# An antibody Fv against a Bdellovibrionales 2Fe-2S domain

A tyrosine marks the binding site on this 2Fe-2S iron-sulfur cluster binding domain-containing protein from a Bdellovibrionales bacterium. It lies between a proline and a stretch of loop rich in serine and cysteine.

Target sequence: MRDKVWVGEATGEKQDCETLTAVINGEKTSIPYDGKSSVLEAFISKGVDAPYSCQSGSCMACLGKVTQGKVYMDELYILSEDNVKAGECLTCQSFPAAKEVVINYDEV

Starting Fv: VH: EVQLVESGGGLVQPGGSLRLSCAASGFTISDDQIHWVRQAPGKGLEWVGAINAYDDKTNYADSVKGRFTISADTSKNTAYLQMNSLRAEDTAVYYCARDDADSAYNYLDYWGQGTLVTVSS VL: DIQMTQSPSSLSASVGDRVTITCRASQVVRNFLAWYQQKPGKAPKLLIYAASSLQSGVPSRFSGSGSGTDFTLTISSLQPEDFATYYCQQSLYARFTFGQGTKVEIK

This is the structural model for those sequences.
Amino acid sequence: MRDKVWVGEATGEKQDCETLTAVINGEKTSIPYDGKSSVLEAFISKGVDAPYSCQSGSCMACLGKVTQGKVYMDELYILSEDNVKAGECLTCQSFPAAKEVVINYDEV
Amino acid sequence: EVQLVESGGGLVQPGGSLRLSCAASGFTISDDQIHWVRQAPGKGLEWVGAINAYDDKTNYADSVKGRFTISADTSKNTAYLQMNSLRAEDTAVYYCARDDADSAYNYLDYWGQGTLVTVSS
Amino acid sequence: DIQMTQSPSSLSASVGDRVTITCRASQVVRNFLAWYQQKPGKAPKLLIYAASSLQSGVPSRFSGSGSGTDFTLTISSLQPEDFATYYCQQSLYARFTFGQGTKVEIK
């Protein structure tokens, strides 16, 4: 059994996410979180044009930087530990774990 | 040696259906993505869609969404393109191509030779 | 969908010439940009991936540069086998898109 891979703010306890925000081409879009979807699925379900391709953790298209809050993934997938240290996650495989989570797609 | 071989092209009437096959050898498709790309006679390349054979997740170009379905049979190491409600503008050579799962950037490193689909009355 | 615009649409060149083809994306695609070569009657062949990385088996006279929205394919010394059509492709956003192609002809 592998521990989860945590990305973002190291402090604070895990919290149920209320608001998920994307920054894409300099524009912020905030959505209410549904409590169960991956970050990518949540954005797409609300019509946010986030980048992606494989949806399986096998490519870097959905890569985003956690600039507020934190997310977790079940494993590293194609990422290195340097990506995680830089605050980067595969949004197709990431789940938000703070009250407010911001994903910046421009800073990757 | 990595190879992809398309088959199943032919002449079909508008509104008809056709299923293309993409037989892979030299690699296991369950590890990779398979893409379909088409080229109308004398025209450029147009991406059609893709499947991740590991989990059957798919994506489609808007021009084919709802009419075309991509699937994979990992026991036969083969991907398929089911084309329904065909239109004259679907006339093209159809290629399948590999997107290696170890790549980070979704580029198409191996292509088949293509199979021609002609949609005409 | 992201539009990919190549320039020029065609060019004539002599063996030994330096050839430059540009590709512009309608929005940022970072380095998710590939270049393909296609000869008449043949499938495309990958030349460059990740904007600047040379695919195995591709001659070193081919190079790619750029990031974000503006990309260039360069052939440092054109050879007879390089007369073909060249396509760029973005792969950052699903519903991948190709440029319209650049035909390189012998002069």

All structures and binding changes described here come from computation, and none is a laboratory measurement. Binder residues are labelled HC (heavy chain) or LC (light chain), and unlabelled residues belong to the target. Numbering is sequential along each chain rather than following an antibody scheme. Each design is built on the best design so far and compared with it.

## CDR-H1 and the light-chain loops

HC Q33→R, in CDR-H1, is predicted to be tolerated, with essentially no change in affinity. The glutamine rests against C54, and the longer arginine keeps that contact while donating a hydrogen bond to S58. The extra bond brings no evident benefit here, and the starting design stays in place.

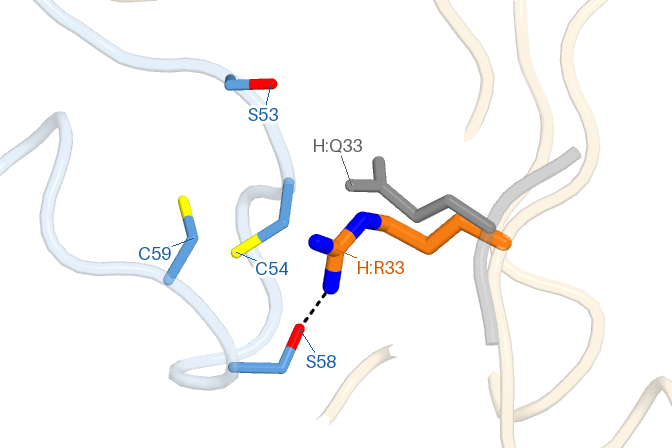
HC Q33→R near target S53, C54, S58 and C59, with the old side chain in gray, the new one in orange and target residues in blue. Dashes in these pictures mark polar contacts in a single prediction; the text goes by what most predictions agree on, which may be fewer bonds.

With LC Y93→R in CDR-L3, predicted affinity falls. The tyrosine lies against A50 and P51, whereas arginine keeps P51, leaves A50 and engages D49 through a salt bridge and a backbone hydrogen bond. HC Y54 gains contact with S56, but LC L92 loses its backbone hydrogen bond to Y52. The charge pair apparently does not repay the loss of the ring and the neighbouring bond.

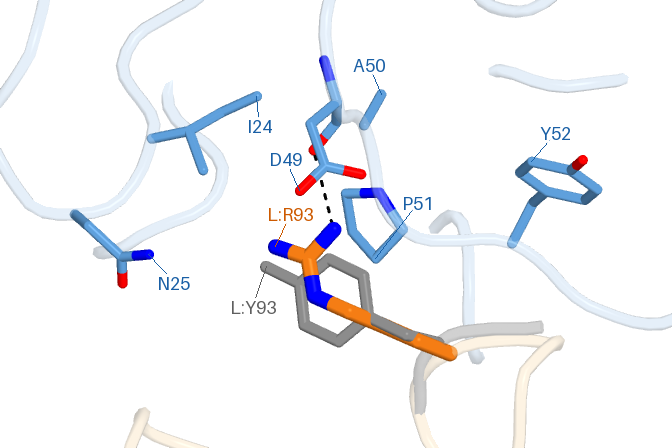
LC Y93→R beside target D49, A50, P51 and Y52.

LC L92→W, one position earlier, is predicted to be severely damaging. The leucine contacts P51 and A61 while its backbone pairs with Y52. With tryptophan, no reliable binding arrangement emerges, possibly because the rigid indole is too large for that space.

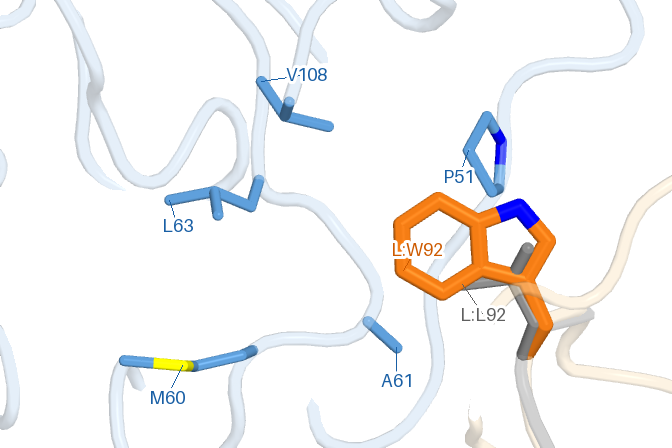
LC L92→W among target P51, M60, A61 and L63.

Predicted affinity is about the same after LC V28→H in CDR-L1. The valine only grazes N25 and the histidine makes no consistent contact, as expected of a peripheral position. The mutation is not kept.

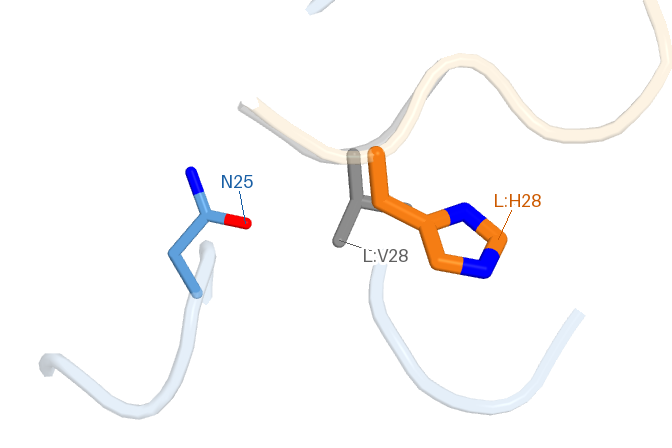
LC V28→H near target N25.

For LC F32→Y, also in CDR-L1, predicted affinity is lower. Either ring sits against M60 and A61, and the added hydroxyl bonds to the M60 backbone. However, LC R30 loses its own hydrogen bond to that backbone, suggesting that the tyrosine displaces a useful partner.

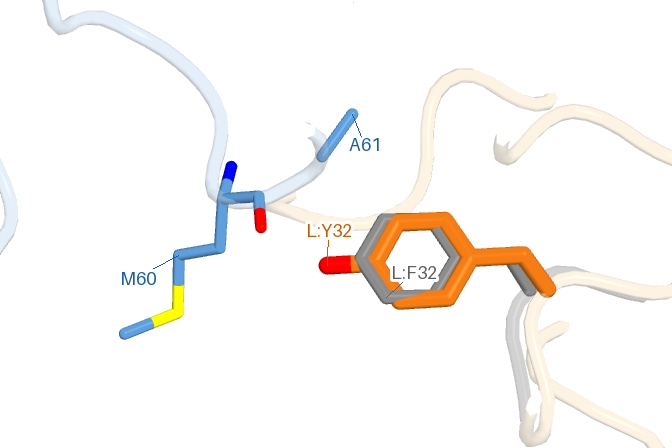
LC F32→Y against target M60 and A61.

## The heavy-chain side near Q55

HC T58→E, in CDR-H2, is predicted to be neutral. Threonine and glutamate alike barely reach Q55, so the new charge has little to act on. HC A104 loses its packing against M60 without evident cost, and the starting design remains the reference.

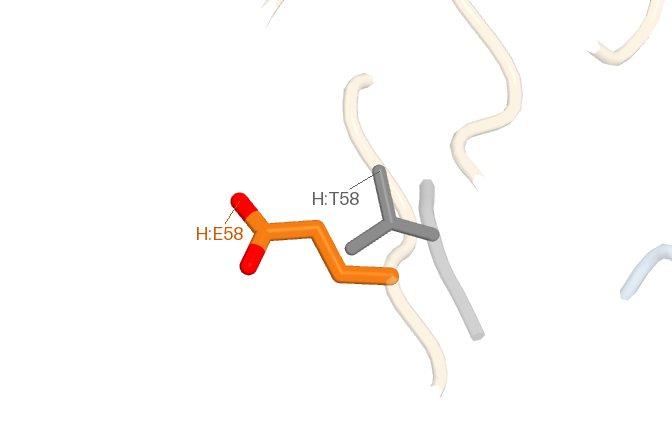
HC T58→E, with no target residue close enough to be drawn.

When HC Q33→K in CDR-H1 is combined with HC K57→E in CDR-H2, predicted affinity falls sharply. Originally, HC Q33 touches C54, while HC K57 lies along Q55 and bonds to its backbone. The double mutant cannot be placed on the target with confidence. Glutamate cannot replace lysine as a hydrogen-bond donor, which may contribute, but neither mutation is tested alone.

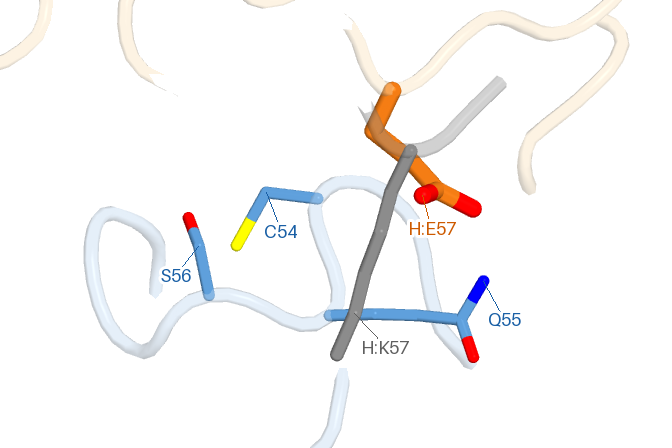
HC K57→E near target C54, Q55 and S56.

## CDR-L3 at P51

Pairing LC L92→A with LC Y93→R is predicted to be highly damaging. The original side chains together cover A50, P51 and A61, and without them the modelled complex is too uncertain to interpret. The arginine alone is already unfavourable, and shortening its neighbour probably removes more of the nonpolar surface that seats this loop.

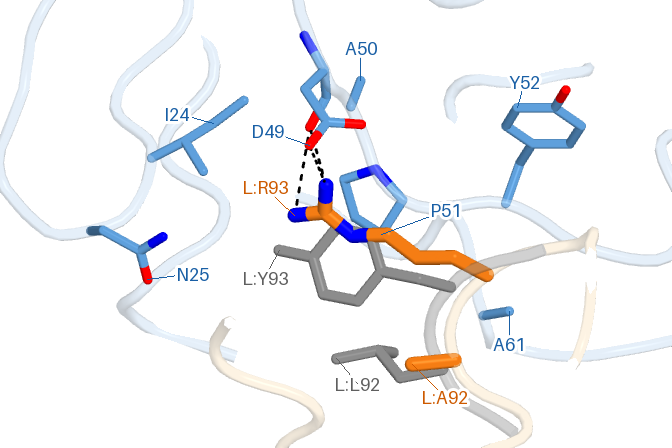
LC L92→A and LC Y93→R near target A50, P51, Y52 and A61.

With LC L92→M, predicted affinity rises, and this becomes the best design so far. Methionine keeps the P51 contact and the backbone pairing with Y52, but gives up leucine's contact with A61. The contacts do not explain the gain, although a flexible, unbranched chain may settle here more easily than leucine or tryptophan.

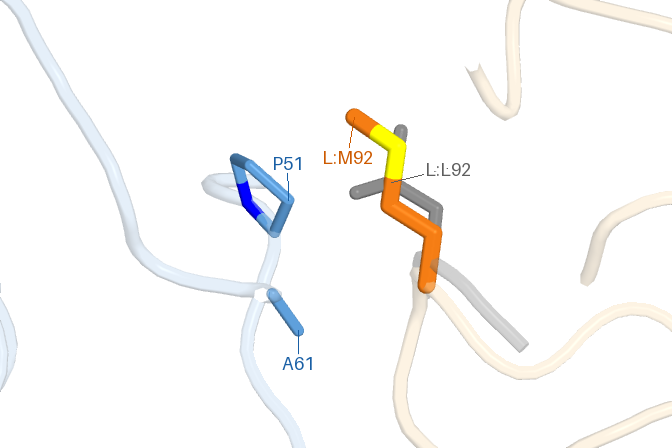
LC L92→M beside target P51 and A61.

## The heavy chain along the cysteine loop

On this background, HC N52→R in CDR-H2 is predicted to be damaging. The asparagine hydrogen-bonds to S56, whereas arginine leans on S56 and bonds to the backbone of C54 and Q55. Around it, HC Q33 leaves C54, HC D55 loses its bond to S56, and HC K57 loses its bond to the Q55 backbone. The larger side chain seems to make room for itself at its neighbours' expense.

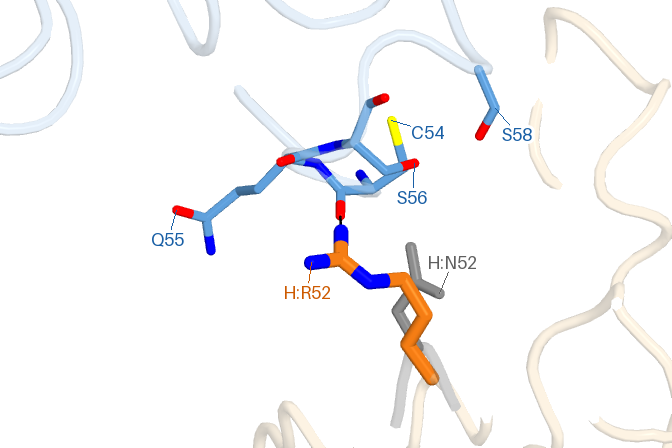
HC N52→R beside target C54, Q55, S56 and S58.

HC Q33→R together with HC N106→P in CDR-H3 is predicted to be advantageous, and both are carried forward. Arginine again keeps C54 and adds a hydrogen bond to S58. Proline retains the asparagine's contact with C59 but not its bond to S53. HC N52 and HC D55 also stop bonding to S56, and LC F96 draws away from S53.

Proline may stiffen CDR-H3 in a useful shape. Arginine alone was neutral in the starting design, but proline is never tested separately, so the gain belongs to the pair.

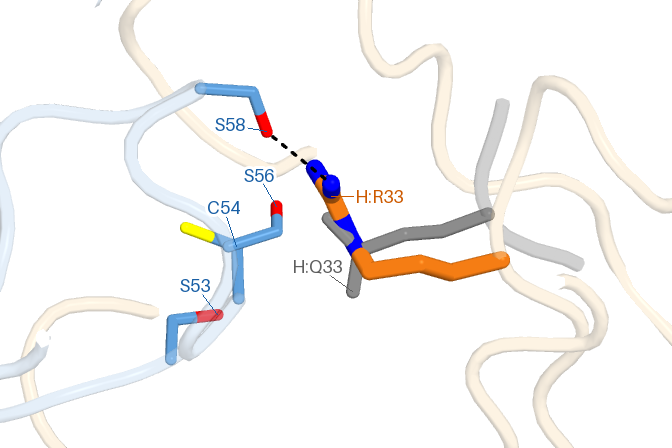
HC Q33→R near target S53, C54, S56 and S58.

## The light chain around Y52 and M60

Predicted affinity is higher with LC A94→M in CDR-L3, which joins the best design so far. Both residues pair with Y52 backbone to backbone and pack against it. The partners are unchanged, so any explanation is tentative, but the longer sulfur-containing chain may cover the aromatic ring more fully.

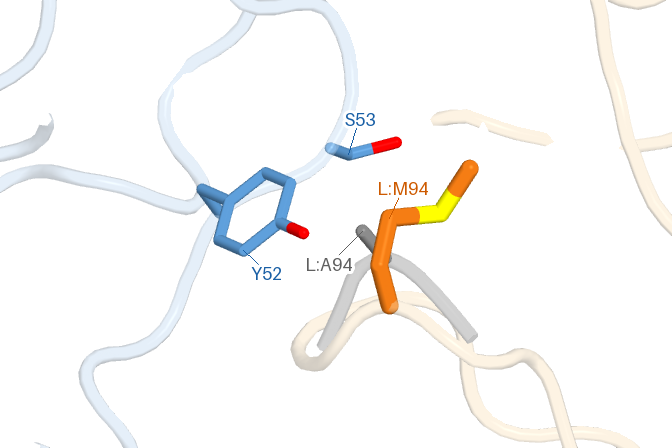
LC A94→M beside target Y52 and S53.

After LC Y93→M, predicted affinity falls steeply. Methionine keeps the tyrosine's contacts with A50 and P51 and extends to D49. In addition, HC A104 packs against M60 and the LC S91 backbone bonds to S53. These added contacts do not account for the loss. Since arginine is also unfavourable here, the flat aromatic ring may be what matters, as such rings stack well on proline.

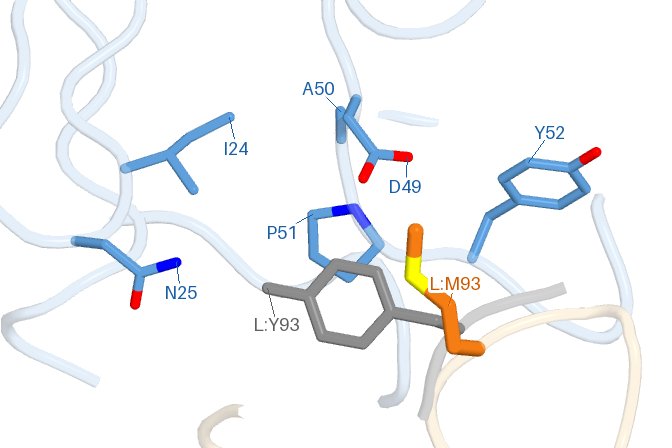
LC Y93→M beside target D49, A50, P51 and Y52.

LC F32→L combined with LC Y93→R is predicted to be strongly damaging. The mutations remove the rings that cover M60 and A61 on one side and A50 and P51 on the other, and no dependable complex is obtained. This fits the earlier losses at LC Y93, but leaves the leucine's own effect unresolved.

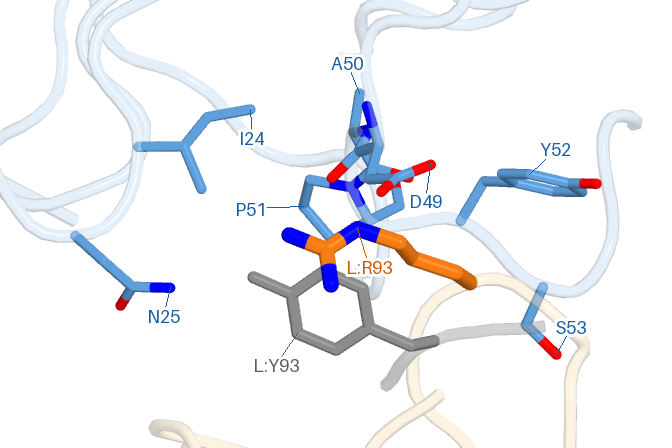
LC Y93→R near target D49, A50, P51 and Y52, with the variant laid onto the earlier design's pose.

For LC R30→L in CDR-L1 with LC M94→L in CDR-L3, predicted affinity is much lower. LC R30 bonds to the backbone of M60 and A61 and rests on V108, while its replacement only brushes V108. LC L94 preserves the Y52 interactions and adds S53, and HC A104 gains packing on M60. Losing the arginine's hydrogen bonds is a plausible cause, although the mutations are not separated.

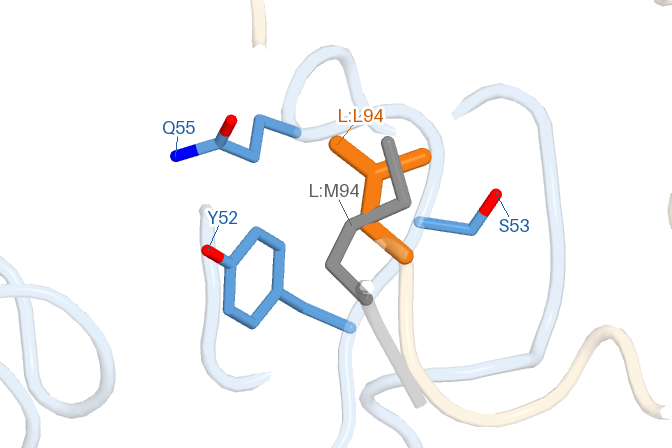
LC M94→L near target Y52, S53 and Q55.

LC F96→W, in CDR-L3, is predicted to be advantageous and is kept. Phenylalanine hardly reaches S53 in this background, whereas tryptophan both packs against it and hydrogen-bonds to it. The LC S91 backbone also gains a bond to S53. The indole probably suits this small polar residue because it offers greater reach and an NH donor.

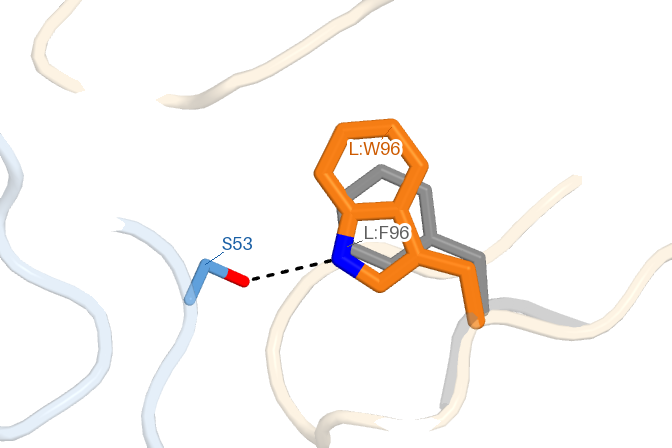
LC F96→W beside target S53.

## The assembled interface

The best design overall carries HC Q33→R, HC N106→P, LC L92→M, LC A94→M and LC F96→W. Its interface is modelled with confidence, and its predicted affinity is much higher than that of the starting Fv.

Final Fv: VH: EVQLVESGGGLVQPGGSLRLSCAASGFTISDDRIHWVRQAPGKGLEWVGAINAYDDKTNYADSVKGRFTISADTSKNTAYLQMNSLRAEDTAVYYCARDDADSAYPYLDYWGQGTLVTVSS VL: DIQMTQSPSSLSASVGDRVTITCRASQVVRNFLAWYQQKPGKAPKLLIYAASSLQSGVPSRFSGSGSGTDFTLTISSLQPEDFATYYCQQSMYMRWTFGQGTKVEIK

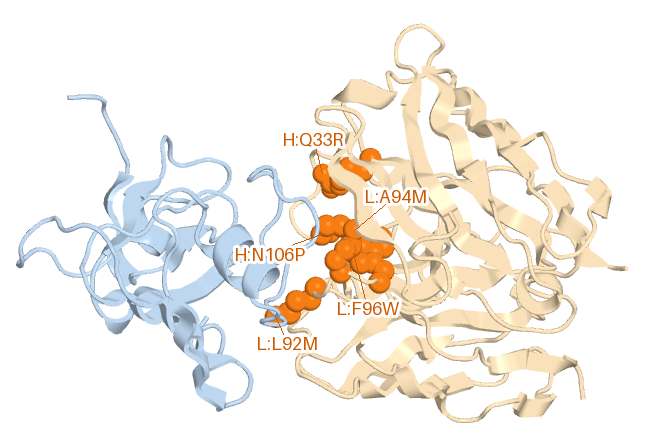
The final complex, with the target in pale blue, the binder in pale orange and side chains that differ from the start as orange spheres.

The predictions favor a CDR-L3 that pairs with the Y52 backbone through LC 92 and LC 94, with flexible methionines at both positions. They favor tyrosine at LC 93 over A50 and P51, and tryptophan at LC 96 against S53. At M60 and A61, they support keeping LC F32 for nonpolar packing and LC R30 as a donor to the backbone.

On the heavy chain, the favored pairing is arginine at HC 33, reaching C54 and S58, with proline at HC 106 against C59. HC K57 and HC N59 remain beside Q55 and Y52, while the backbones of HC A101 and HC A104 bond to S58 and M60.

The predictions argue against tryptophan at LC 92, arginine at HC 52, a hydroxyl on LC F32, and loss of the LC Y93 ring, even in exchange for a salt bridge. The peripheral mutations at LC 28 and HC 58 offer little. A new polar contact is a poor guide by itself, particularly when it displaces one that a neighbour already makes.